Q: What is the target, and where does the binder sit on it?

A: It is a DUF302 domain-containing protein from Marichromatium. An 84-residue, three-helix minibinder lies against one of its helices, the following loop and strand, and its C-terminus. All structures and binding outcomes here are predictions, with no measured affinities behind them.

Q: Here is the target: MSRITRALCALALLCAPLSSPLAAGGAIVHQAETSLEAALDGLQAAILERGLYINNVLDLGEMFARTGADLGFTEPVYGEARSVEFCSAVLSREMMREDPTRIVNCPFVVSLYTLPDDPATVHAAYRAIPAELQAASPVMREVAELLDALARAALEW

And the starting binder: MDELTRNRLNFMSLETYEELKEVAAKMRKEKAEEKELMAAIRALKALGGAEAEKLIKEFEAELEEVQKRMAKLRKQFRAIEKRI

Taking the best design so far as the baseline, what does aspartate in place of Glu62 do in the binder's third helix?

A: Predicted binding is about the same. The shorter acid loses the salt bridge to target Arg3, which appears dispensable.

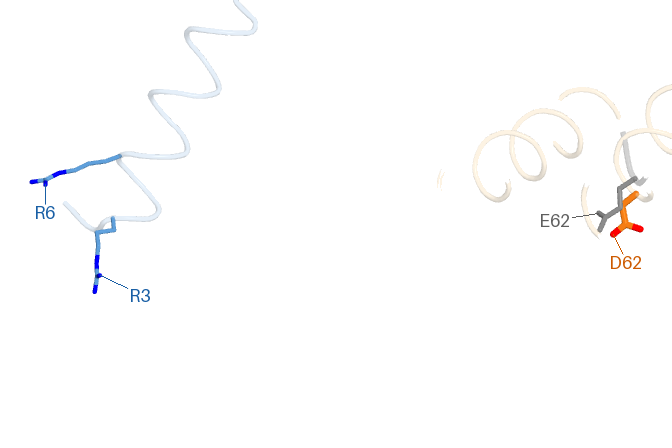
Aspartate (orange) in place of Glu62 (gray), with target Arg3 and Arg6 (blue). Dashes in these pictures mark polar contacts in a single prediction; the text goes by what most predictions agree on, which may be fewer bonds.

Q: What about valine in place of Tyr17 with asparagine in place of Glu33, both in the second helix?

A: This is a poorer predicted binder. Tyr17 hydrogen-bonds to the backbone of target Glu49, and Glu33 pairs with target Arg3. The variant cannot be placed reliably on the target, and neither replacement can be blamed alone.

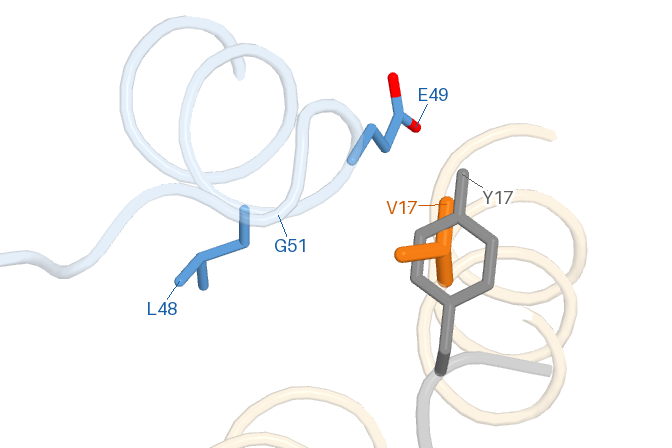
Valine in place of Tyr17, with target Leu48, Glu49 and Gly51.

Q: And isoleucine in place of Leu47, further along that helix?

A: Expected binding hardly changes. Leucine rests against target Ala10, while its isomer only grazes Ala7 and Ala10, so this packing seems minor.

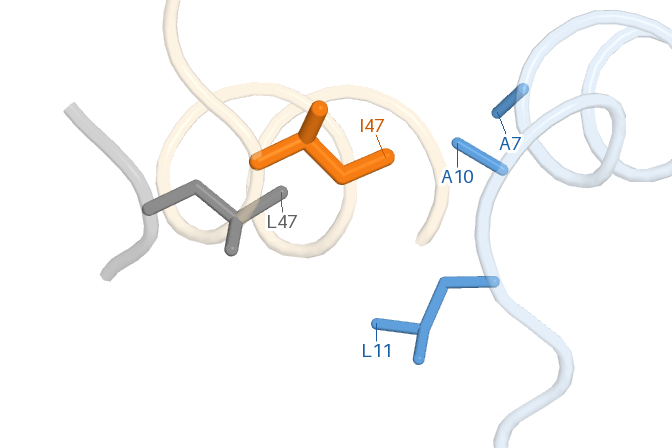
Isoleucine in place of Leu47, with target Ala7, Ala10 and Leu11.

Q: How does arginine in place of Phe59, in the third helix, fare?

A: It is predicted to bind about as well. The ring lies against target Arg3 and Arg6, whereas arginine finds no lasting partner. The target's N-terminal stretch again seems to contribute little.

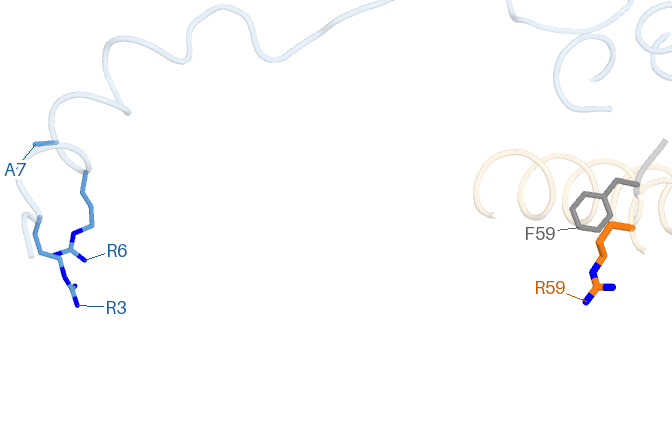
Arginine in place of Phe59, with target Arg3, Arg6 and Ala7.

Q: What about histidine in place of Ala40, in the second helix?

A: Predicted binding stays level, and the start remains the baseline. Alanine only brushes target Ala7, and the larger histidine makes no consistent contact.

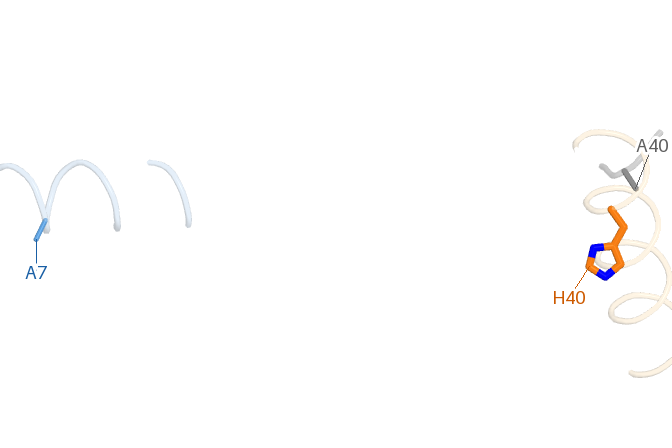
Histidine in place of Ala40, with target Ala7.

Q: And isoleucine in place of Ala24, in the same helix?

A: This is a far better predicted binder and becomes the baseline. Alanine scarcely reaches target Ala45, Glu49 and Trp157, while isoleucine packs against Ala45 and Glu49, probably filling a gap between the helices with nonpolar bulk. Binder Asn7 also gains hydrogen bonds to target Ser88 and the Ala89 backbone.

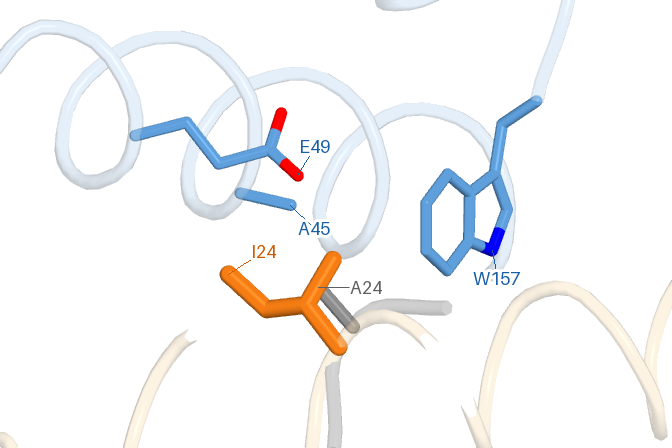
Isoleucine in place of Ala24, with target Ala45, Glu49 and Trp157.

Q: What does lysine in place of Phe11 do, in the loop after the first helix?

A: It is predicted to diminish binding sharply. Phenylalanine covers target Gly51, Leu52 and Tyr53, and lysine holds none of them. A flexible, charged chain is presumably a poor substitute for a broad hydrophobic ring here.

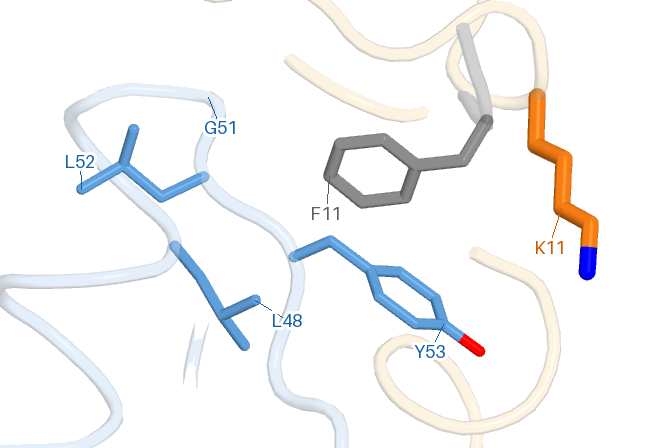
Lysine in place of Phe11, with target Leu48, Gly51, Leu52 and Tyr53.

Q: And leucine in place of Arg28, in the second helix?

A: The variant is expected to be a weaker binder. Leucine keeps the packing against target Trp157 but cannot form the salt bridge to Glu49, which suggests that the charge matters.

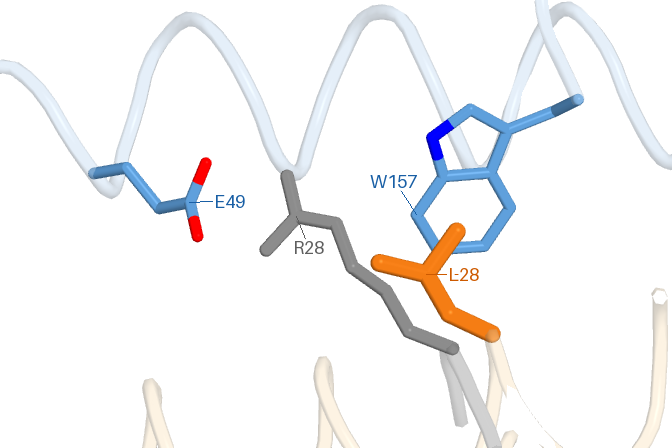
Leucine in place of Arg28, with target Glu49 and Trp157.

Q: What about histidine in place of Arg78, in the third helix?

A: Predicted binding is essentially unchanged. The salt bridge to target Asp41 disappears, and histidine only skims Gln44.

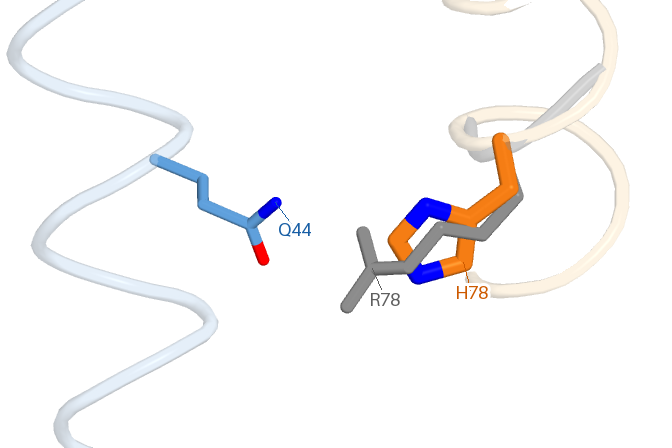
Histidine in place of Arg78, overlaid, with target Gln44.

Q: And lysine in place of Arg78?

A: It too is a comparable predicted binder. Despite its charge, lysine also loses the bridge and just brushes target Gln44. The bridge may be redundant, since binder Arg74 also pairs with target Asp41.

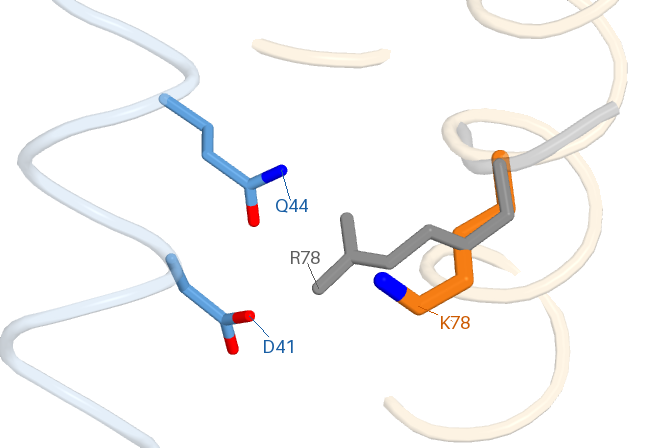
Lysine in place of Arg78, with target Asp41 and Gln44.

Q: What comes of phenylalanine in place of Leu20 with valine in place of Ile24, a helical turn apart?

A: The pair is predicted to bind far worse. Leucine contacts target Leu48, while phenylalanine spreads over Ala45, Leu48 and Glu49. Valine keeps target Ala45 but trades Glu49 for Trp157, and binder Asn7 loses hydrogen bonds to the target backbone. The helix may sit less well, though this trial cannot separate the replacements.

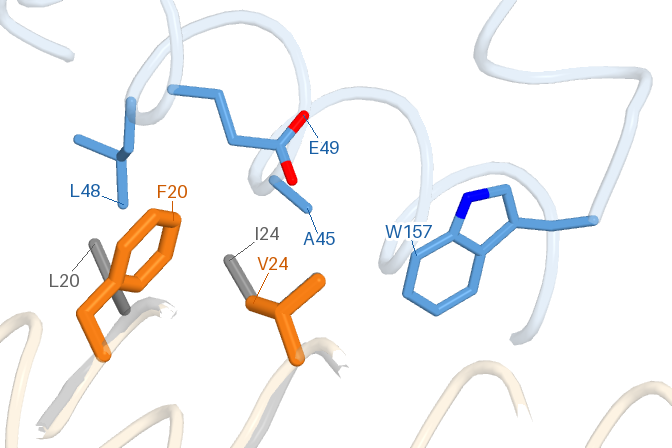
Phenylalanine in place of Leu20 and valine in place of Ile24, overlaid, with target Ala45, Leu48, Glu49 and Trp157.

Q: How about glutamine in place of Glu81, in the third helix?

A: It is predicted to boost binding and joins the baseline. Glutamine still lies against target Leu48 and adds a hydrogen bond to Gln44. A neutral amide may also be easier than an acid to accommodate beside leucine.

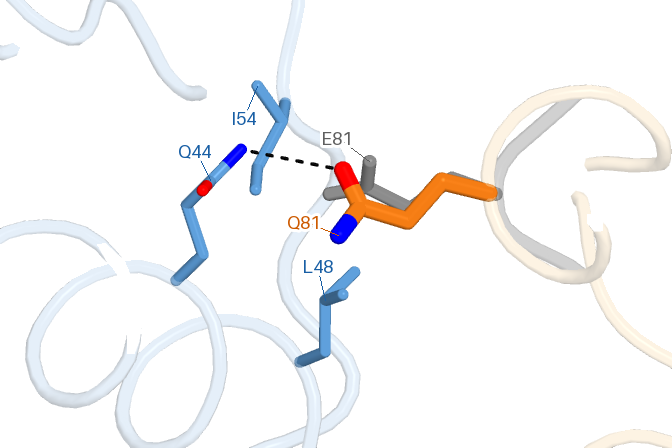
Glutamine in place of Glu81, with target Gln44, Leu48 and Ile54.

Q: And glutamine in place of Asn7, in the first helix?

A: That gives a poorer predicted binder. Asparagine hydrogen-bonds to target Ser88 and the backbone of Ala89 and Val90. Glutamine has no stable contact and the binder shifts, so the extra methylene probably carries the amide out of position.

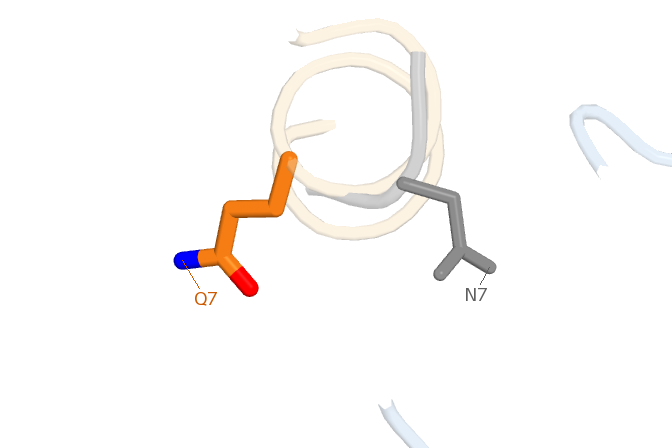
Glutamine in place of Asn7, overlaid, with no target residue near enough to draw.

Q: What does valine in place of Ile24 do alone?

A: Expected binding is similar, and isoleucine stays. Both branched side chains pack against target Ala45 and Glu49. This points to phenylalanine at position 20, or the combination, as the earlier problem, although the baseline now differs.

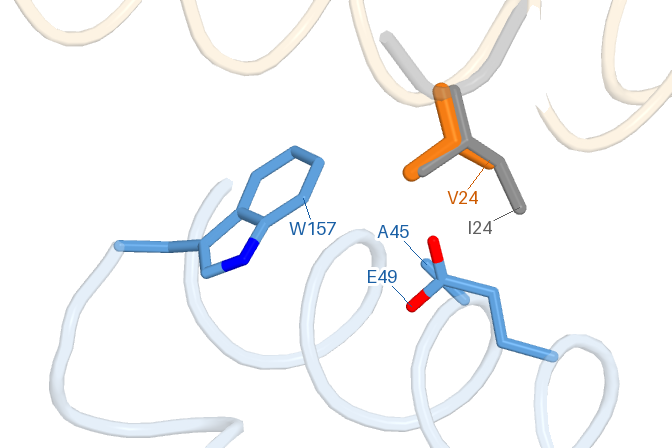
Valine in place of Ile24, with target Ala45, Glu49 and Trp157.

Q: And arginine in place of Lys31, in the second helix?

A: This is expected to be a stronger binder and is carried forward. Both residues lie against target Trp157, but arginine adds hydrogen bonds to that residue's backbone and to target Thr34. Its guanidinium group has several donors, which plausibly lets it span the two.

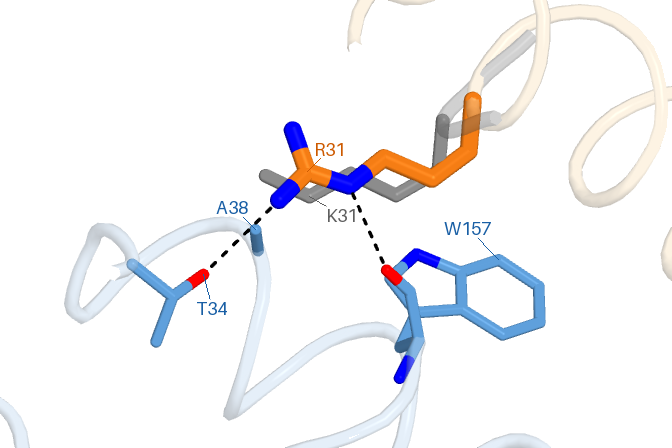
Arginine in place of Lys31, overlaid, with target Thr34, Ala38 and Trp157.

Q: What about glutamine in place of Arg8, in the first helix?

A: Predicted binding holds steady, so the baseline stands. Arginine hardly meets target Gly51, whereas glutamine hydrogen-bonds to target Ser88 and the Arg50 backbone and touches Val90. The contacts do not explain the lack of gain.

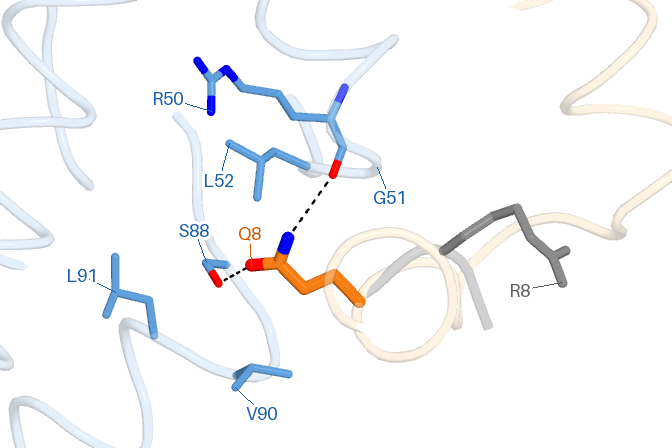
Glutamine in place of Arg8, overlaid, with target Arg50, Gly51, Ser88 and Val90.

Q: And glutamine in place of Asn7 together with valine in place of Lys35, in the first and second helices?

A: They are predicted to bind worse. Glutamine again loses asparagine's hydrogen bonds, and nonpolar valine gives up lysine's bonds to the backbone of target Glu156 and Trp157. Glutamine alone is already unfavorable, so valine's share is unknown.

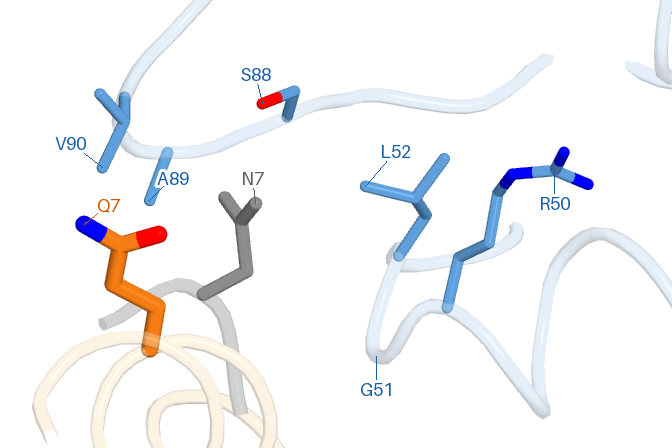
Glutamine in place of Asn7, with target Gly51, Ser88, Ala89 and Val90.

Q: What about phenylalanine in place of Leu4 with alanine in place of Arg8, both in the first helix?

A: The result is a better predicted binder and the new baseline. Phenylalanine packs against target Arg50 as leucine does, and alanine, like arginine, only grazes Gly51. An aromatic face may suit the target's arginine, or removing a nearby positive charge may help, but the contacts settle neither explanation.

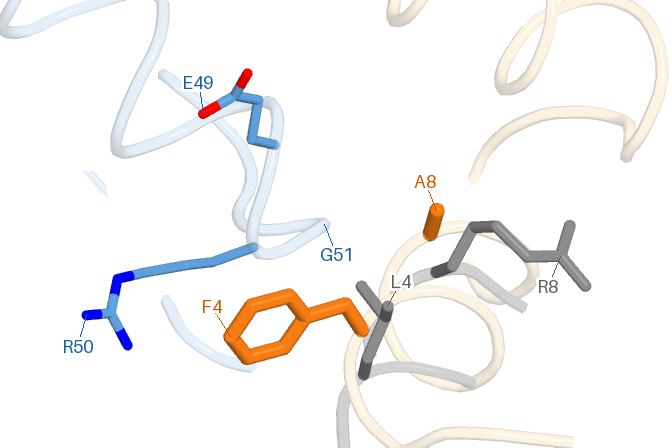
Phenylalanine in place of Leu4 and alanine in place of Arg8, with target Glu49, Arg50 and Gly51.

Q: Which design is best overall?

A: The one carrying Phe4, Ala8, Ile24, Arg31 and Gln81, which is predicted to bind far better than the start and has a confidently modelled interface.

Its sequence is: MDEFTRNALNFMSLETYEELKEVIAKMRKERAEEKELMAAIRALKALGGAEAEKLIKEFEAELEEVQKRMAKLRKQFRAIQKRI

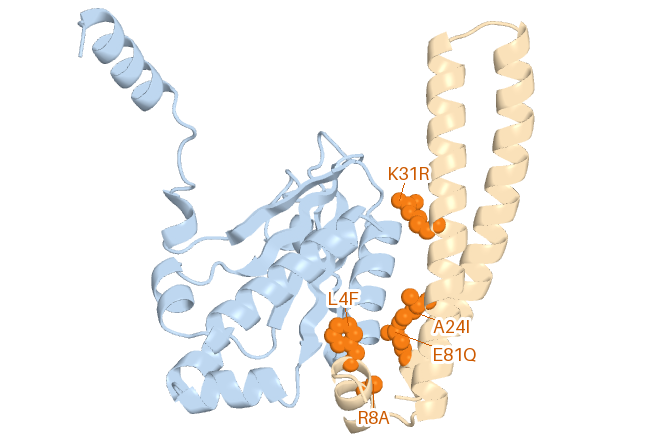
The final complex, with the target pale blue, the binder pale orange and side chains that differ from the start as orange spheres.

Q: What does this target want from a binder?

A: The predictions favor fitted nonpolar packing along the target helix bearing Ala45, Leu48 and Glu49. That means isoleucine or valine at binder position 24, with Leu20 and Phe77 alongside, though Phe77 is never varied. They also favor the ring of Phe11 over target Gly51 to Tyr53, and Phe4 paired with Ala8 near target Arg50.

Among polar groups, they favor a short amide at position 7 for the target's Ser88 loop, arginine at 28 for its Glu49, arginine at 31 for its Thr34 and Trp157, and neutral glutamine at 81 beside its Leu48. That glutamine's hydrogen bond is absent from the final model. Binder Tyr17, Lys35 and Arg74 keep polar contacts whose individual worth is untested.

The predictions argue against lysine at 11, a longer amide at 7, losing the charge at 28, and phenylalanine at 20 combined with valine at 24. They are largely indifferent to the salt bridge from position 78 and to contacts with the target's N-terminal stretch.